# Reading a helical binder against a phage transcriptional activator, one mutant at a time

What must a binder cover on this target? The target is a transcriptional activator from an unclassified member of the Caudoviricetes, the tailed phages, and the sequence shown may be only one domain of it. The surface in play is mostly helical. It mixes aromatic and greasy side chains with lysines and acids, and includes a small glycine- and alanine-rich stretch and the chain's tail end. The binder is a 91-residue minibinder that lays two helices and the loop between them over this surface.

How firm is the evidence? Structures and outcomes alike are computed; no experiment has checked whether any mutation really strengthens or weakens binding.

Target sequence: MSRPKYLWHDYVKKSIMCSFGCDMAQAQGAAQKAKFDEAVKNVLEKTESQYRGKERLAMIDLVYRKRRYNIPGAAVQLHISEGTARDWNREFVYAVAEEMGYL

Starting binder sequence: MVDEILKKLYNLLKEMEKVLKNLKLSKKDRKLLKHYIEFTKFFIKQSEKAKRMEEKGIVSKEQVEDFVSEMTKDFIEEAEEFIKKIKKKNN

Structure prediction before any mutation:
């Protein structure tokens, strides 16, 4: 059953951060964490084969694994426009939501 | 149903904060308890947001109930078991 974006958006983003190994992941709920971990893994594999896939993966790593960078900061580090970084982040988050069956 | 889940989350938060304040916990257990508290607060916020969307007509009651239930079910069970375990361990 599809769900509107505002219902799932913040939950998906938090769960993505937990998939990249935040300390809070231990308290997330094991069944949901397992589903999100597999969804994130599948999306990362698909992202690698997309147009500029390695750059997309580098942006995701800066934002979600390192967490020192917001979207504008990641854009500066990778020498891409802020608009491109926002598009790539949105596409990644939506792809994870799609893998979870939320779209 | 969402009001019942919110009641459980608020009661859970109150109990966890009481445990954090009143029991002497290992560093590991204290850290994990703080993470459970953070998730409890997050789930309260998301559940209340979902209720507001229902009130505005953006989502149906069924959509809200299905989502909030799915989001919190495993968490509530695991958090309740964790609290029981640390209380037993720290009699």
């Amino acid at each position: 059953m599809s769900r509107p974006k505002y219902l799932w958006h913040d939950y998906v983003k938090k769960s993505i951060m937990c998939s990249f190994g935040c300390d809070m992941a231990q308290a997330q709920g094991a069944a949901q964490k397992a589903k999100f971990d597999e969804a994130v893994k599948n999306v990362l594999e698909k992202t690698e084969s997309q147009y500029r896939g390695k750059e997309r993966l580098a942006m995701i790593d800066l934002v979600y694994r390192k967490r020192r960078y917001n979207i504008p900061g990641a854009a500066v580090q990778l020498h891409i426009s802020e608009g491109t970084a926002r598009d790539w982040n949105r596409e990644f988050v939506y792809a994870v939501a799609e893998e979870m069956g939320y779209l | 149903m969402v009001d019942e889940i919110l009641k459980k989350l608020y009661n859970l938060l109150k109990e966890m904060e009481k445990v954090l304040k009143n029991l002497k916990l290992s560093k590991k257990d204290r850290k994990l308890l703080k993470h459970y508290i953070e998730f409890t607060k997050f789930f309260i916020k998301q559940s209340e947001k979902a209720k507001r969307m229902e009130e505005k007509g953006i989502v149906s009651k069924e959509q809200v109930e299905d989502f909030v239930s799915e989001m919190t079910k495993d968490f509530i069970e695991e958090a309740e078991e964790f609290i029981k375990k640390i209380k037993k361990k720290n009699n």

Where do the two meet? The target offers W8, Y11 and K14 on one helix, M24 to Q32 around a turn, and Y102 and L103 at its tail. The binder answers with helix 2, the loop at residue 59, and helix 3. Each mutant below is compared with the running best at that point.

## M71V/E78N

What if two helix 3 residues are trimmed, M71 to valine and E78 to asparagine? The mutant is predicted to be harmless, no better and no worse, so the starting design stays. V71 still packs against the target's Y11, as M71 does. E78 touches G29 and A30 and hydrogen-bonds to the backbone of A30; N78 loses nearly all of this. Perhaps that edge contact contributes little.

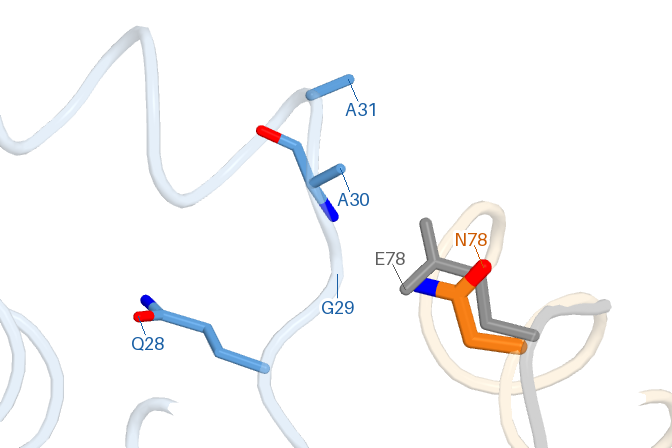
Binder mutation E78N near target residues Q28, G29, A30 and A31, with the old side chain gray, the new one orange and the target blue. Dashes in these pictures mark polar contacts in a single prediction; some don't hold up in repeat predictions, and the text doesn't count them.

## Y36W/F75L

Does a larger aromatic at Y36 on helix 2, joined by a smaller greasy residue at F75 on helix 3, suit the target? This mutant comes out behind in the prediction and is set aside. W36 keeps Y36's contact with the target's A27 and adds Q26, while position 75 makes only slight contact before and after. The binder's E38 also loses its contact with M24. The extra tryptophan contact doesn't explain the result, and the two mutations can't be separated.

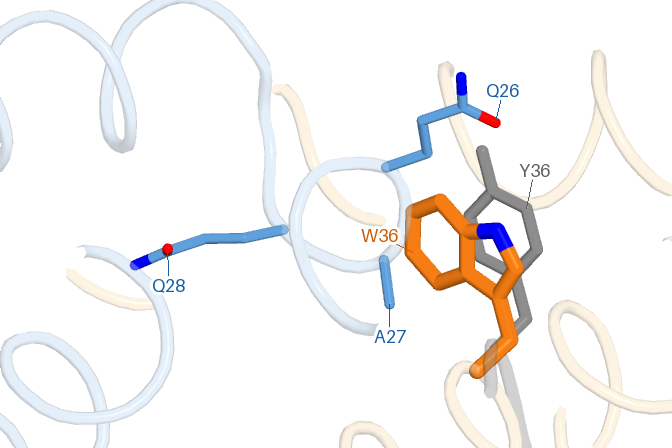
Binder mutation Y36W beside target residues Q26, A27 and Q28.

## V59Y/E70D

What follows when the loop's V59 becomes tyrosine and E70 on helix 3 becomes the shorter aspartate? The pair is expected to help, and this mutant becomes the running best. V59 rests on the target's P4; Y59 instead packs on L7 and hydrogen-bonds to its backbone. E70's salt bridge with R3 disappears, but D70 hydrogen-bonds to both Q32 and Y102. Tyrosine's mix of ring and polar group plausibly suits L7, though the gain belongs to the pair.

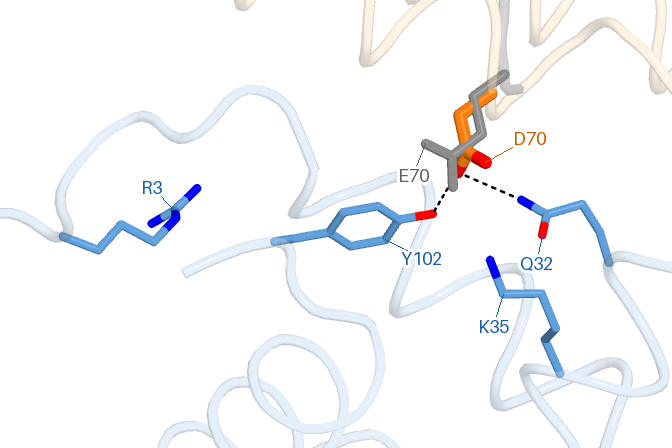
Binder mutation E70D near target residues R3, Q32, K35 and Y102.

## L32Q/Y59D

Can two contact residues turn more polar, with L32 on helix 2 becoming glutamine and the loop's Y59 becoming aspartate? The prediction shows no real change, and the running best stays. Q32 of the binder drops L32's contact with the target's A27 but keeps Q26 and hydrogen-bonds to its backbone. D59 loses Y59's hydrogen bond to L7 yet still packs there. The new bond may offset the lost contacts.

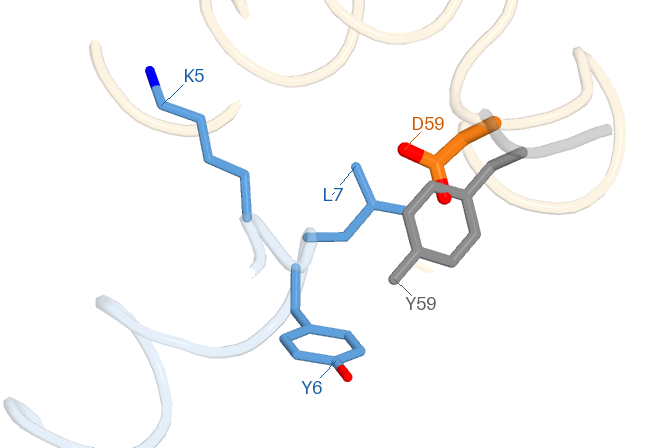
Binder mutation Y59D near target residues K5, Y6 and L7.

## H35E/K49H

How does helix 2 fare with H35 changed to glutamate and K49 to histidine? The modelled interaction gets weaker, and the mutant is not kept. H35 packs on the target's D23 and M24; E35 retains only M24. K49 forms a salt bridge with D10, whereas H49 merely grazes K5 and Y6. Charge offers a likely reason: one mutation sets an acid near D23, and the other gives up a lysine paired with D10. Their shares remain unknown.

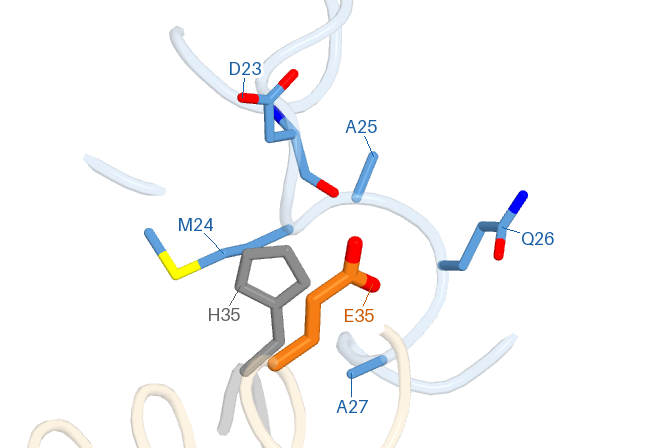
Binder mutation H35E near target residues D23, M24, A25, Q26 and A27.

## D74S/F75H

What if helix 3 meets the target's glycine-alanine stretch with serine at D74 and histidine at F75? This mutant comes out ahead in the prediction and is the new running best. D74 and F75 make only glancing contacts. S74 packs on G29 and hydrogen-bonds to the backbone of A30 and A31, while H75 does so to the backbone of A27. Small or polar side chains probably suit this exposed backbone, but the two mutations are tested only together.

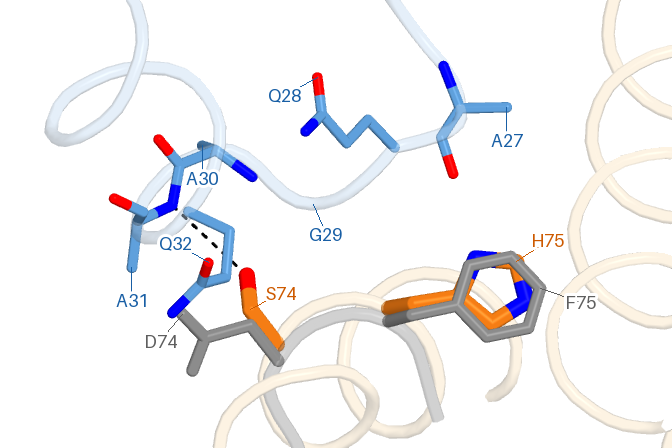
Binder mutations D74S and F75H facing target residues A27, Q28, G29, A30, A31 and Q32.

## F43Q/F67R

Can the aromatics facing Y11 give way to polar chains, glutamine at F43 on helix 2 and arginine at F67 on helix 3? The mutant is predicted to be harmful, by a wide margin, and is dropped. F43 packs on the target's Y11, but Q43 finds no lasting partner. F67 spans L7, W8, Y11 and Y102; R67 keeps L7 and Y102 and hydrogen-bonds to the backbone of G101. Losing greasy contact with W8 and Y11 likely costs more than that bond returns.

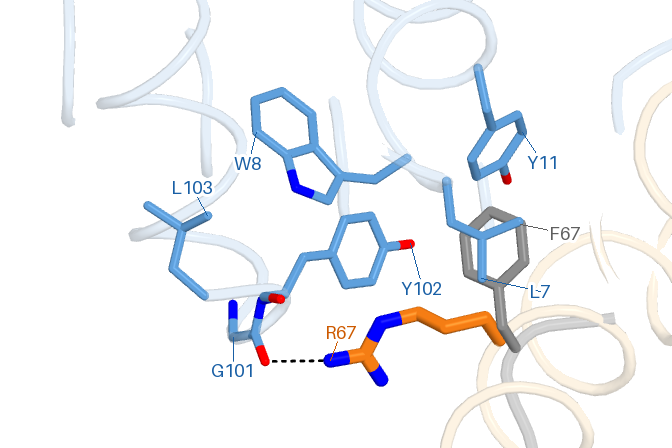
Binder mutation F67R among target residues L7, W8, Y11, G101, Y102 and L103.

## Y59V/S74I

What happens if both the loop's Y59 and helix 3's S74 exchange a hydroxyl group for a purely greasy side chain, valine and isoleucine? The pair is predicted to destabilize the complex strongly, so the running best is unchanged. Y59 loses its hydrogen bond to the target's L7 and most of its packing there. I74 still sits on G29 but gives up S74's bonds to the backbone of A30 and A31. H75's bond to A27 goes too. Lost polar contacts are a reasonable explanation, without showing which mutation matters more.

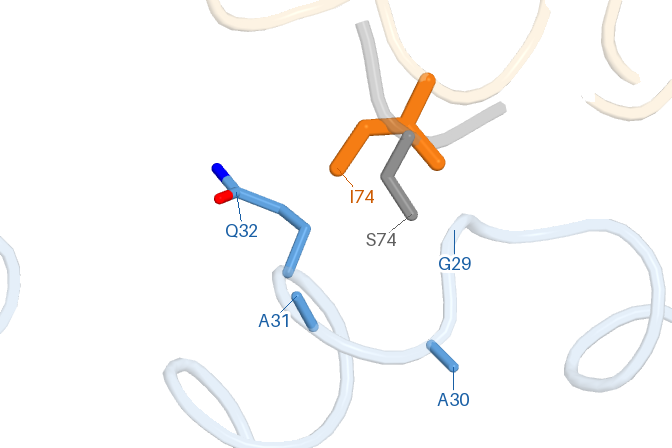
Binder mutation S74I near target residues G29, A30, A31 and Q32.

## Y59W/D70H

Would a bigger ring at Y59, alongside histidine at D70 on helix 3, do better? This mutant falls far behind in the prediction and goes no further. W59 actually touches more of the target, packing on K5, Y6 and L7 and hydrogen-bonding to the backbone of K5 instead of L7. H70 keeps a hydrogen bond to Q32 and gains contact with Y102, but the salt bridge between D70 and K35 is gone. Loss of that negative charge may be the problem, though W59 can't be cleared.

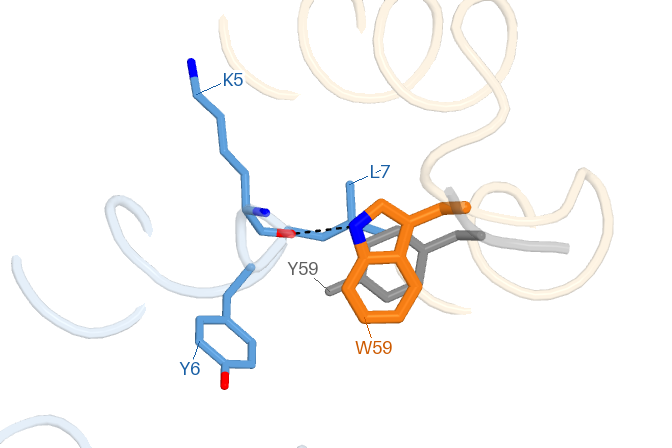
Binder mutation Y59W near target residues K5, Y6 and L7.

## F39I/F42E

Do the two helix 2 phenylalanines need to be aromatic, or can F39 be isoleucine and F42 glutamate? The modelled interaction gets much weaker, and the mutant is rejected. F39 covers the target's K14, C18, M24, A27 and Q28; I39 holds only A27. F42 packs on D10, Y11 and K14, while E42 keeps just K14, now with a salt bridge. One new ion pair seems a poor trade for so much lost packing.

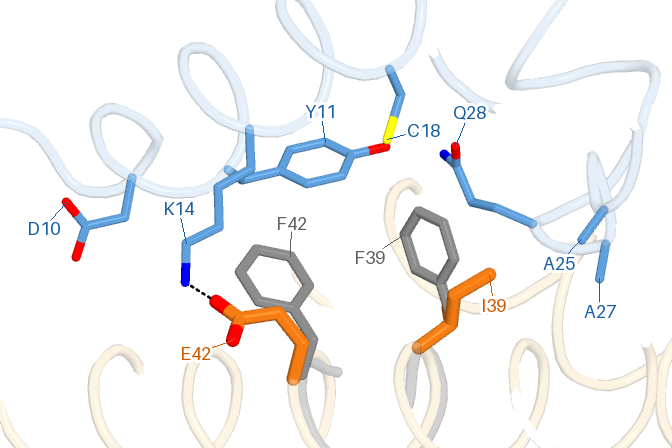
Binder mutations F39I and F42E among target residues D10, Y11, K14, C18, A25, A27 and Q28.

## F43L/Q63K

What of leucine at F43 on helix 2, paired with lysine at Q63 on helix 3? The mutant is predicted to be helpful and becomes the running best. L43 still packs on the target's Y11, as F43 does. Q63 only brushes L7, whereas K63 hydrogen-bonds to the backbone of Y102 and L103. The long, polar lysine is the likelier source of the gain, since contact at 43 is unchanged, but no mutant tests it alone.

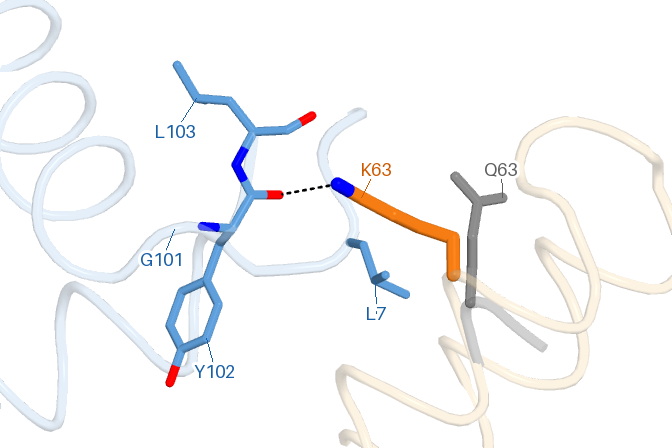
Binder mutation Q63K near target residues L7, G101, Y102 and L103.

## Y36F/S74T

Does it matter if Y36 loses its hydroxyl group, becoming phenylalanine, while S74 gains a methyl group as threonine? The mutant ranks level with the running best, which stays. F36 packs on the target's A27 just as Y36 does. T74 gives up S74's contact with G29 but hydrogen-bonds to the backbone of Q28. D70's salt bridge with K35 is lost as well, with no predicted penalty overall. Threonine, like serine, can still bond to backbone here.

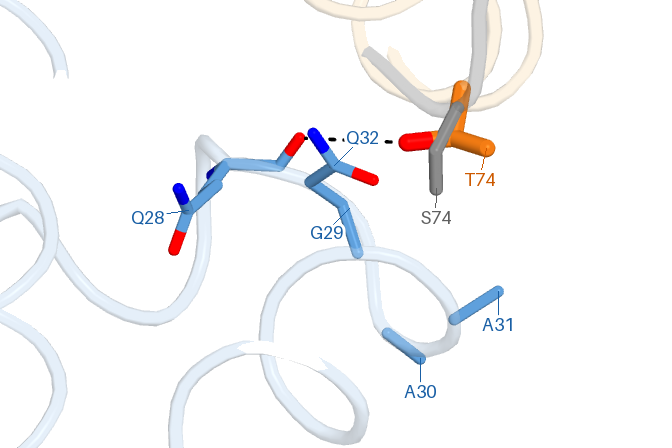
Binder mutation S74T near target residues Q28, G29, A30, A31 and Q32.

## F67I/H75I

Is isoleucine a fair substitute for both F67 and H75 on helix 3? The pair is expected to hurt, and it is not carried forward. I67 stays on the target's L7 and Y102 but leaves W8 and Y11. I75 loses H75's hydrogen bonds with A27 and Q28, keeping only faint contact. A smaller, non-aromatic side chain at 67 and a non-polar one at 75 both fit the loss.

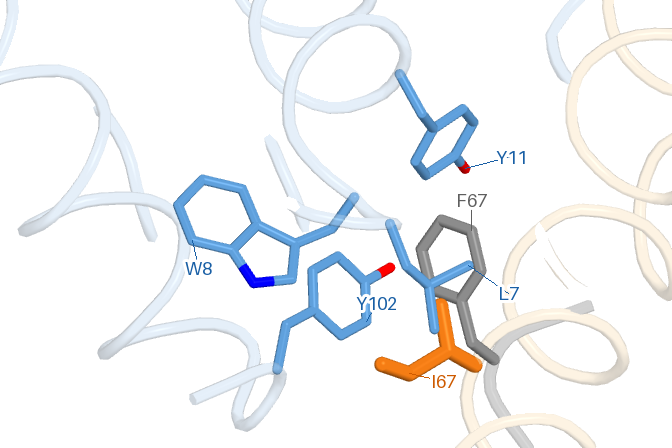
Binder mutation F67I among target residues L7, W8, Y11 and Y102.

## Y59I/F67E

What if the loop's Y59 becomes isoleucine and F67 becomes a charged glutamate? The mutant is predicted to destabilize the complex by a large margin, leaving the running best in place. I59 still packs on the target's L7 but lacks Y59's hydrogen bond. E67 also keeps L7 while abandoning W8, Y11 and Y102. An acid is a poor stand-in for a ring among these aromatics, which probably accounts for part of the drop.

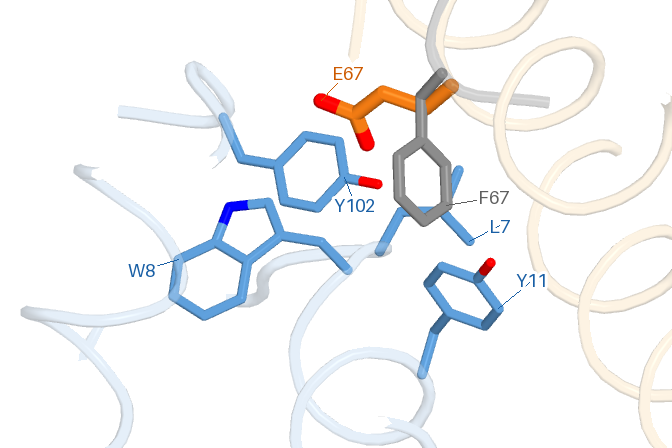
Binder mutation F67E among target residues L7, W8, Y11 and Y102.

## Y36M/E38I

Can helix 2 take methionine at Y36 and isoleucine at E38? The change is predicted to be neutral, and the running best remains. M36 packs on the target's A27 and I38 on M24, exactly the partners of Y36 and E38. With the same contacts kept, a level result is unsurprising.

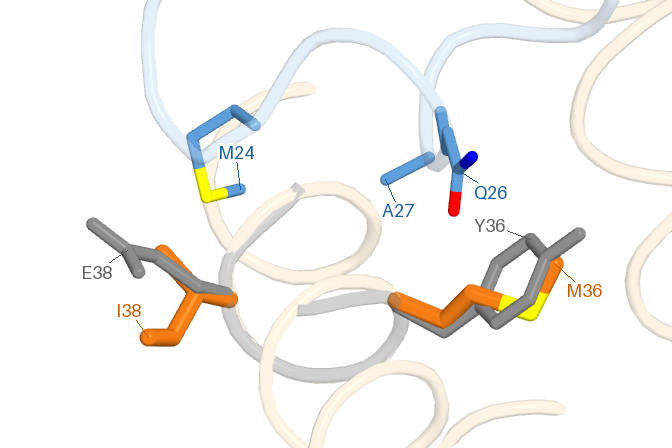
Binder mutations Y36M and E38I near target residues M24, Q26 and A27.

## E38K/F67S

And if E38 reverses its charge to lysine while F67 shrinks to serine? The mutant comes out behind in the prediction and is not adopted. K38 still packs on the target's M24. S67 touches only L7, losing W8, Y11 and Y102, and D70's salt bridge with K35 disappears. The small, polar serine probably leaves the aromatic patch uncovered.

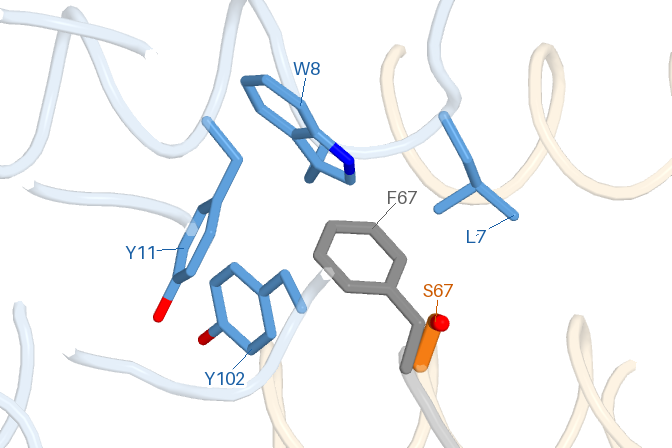
Binder mutation F67S among target residues L7, W8, Y11 and Y102.

## The design that remains

Which design leads overall? It is the F43L/Q63K mutant, which also carries V59Y, E70D, D74S and F75H. It is predicted to bind far better than the start, and its modelled interface is confident.

Final binder sequence: MVDEILKKLYNLLKEMEKVLKNLKLSKKDRKLLKHYIEFTKFLIKQSEKAKRMEEKGIYSKEKVEDFVSDMTKSHIEEAEEFIKKIKKKNN

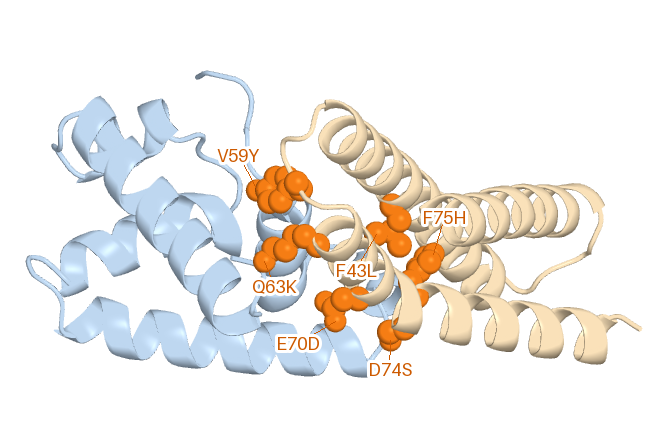
The whole final complex, with the target pale blue, the binder pale orange and the side chains that differ from the start shown as orange spheres.

## What this target wants from a binder

Which positions carry the interface? The predictions most consistently favor an aromatic at F67, over L7, W8, Y11 and Y102 of the target: arginine, isoleucine, glutamate and serine all appear in losing mutants, though always with a second mutation. F39 and F42 also look best left large and greasy, on the evidence of one joint mutant. At 43, leucine serves and glutamine appears in a loss.

Where does polarity help? Serine or threonine at 74 and histidine at 75 suit the exposed backbone from A27 to A31, and K63 reaches the backbone at the tail. At 59, tyrosine is favored, aspartate is tolerated alongside L32Q, and valine, isoleucine and tryptophan all occur in large losses. Aspartate at 70 is favored over histidine, and K49 probably earns its place opposite D10, but both readings rest on paired mutations.

What is forgiving, and what should be avoided? Position 36 accepts phenylalanine or methionine, while tryptophan appears in a loss; 38 accepts isoleucine; M71V and E78N together cost nothing. The predictions advise against polar or charged replacements in the aromatic core, greasy ones where side chains bond to the backbone, and an added acid near D23. More contact alone is no guarantee, as W59 shows.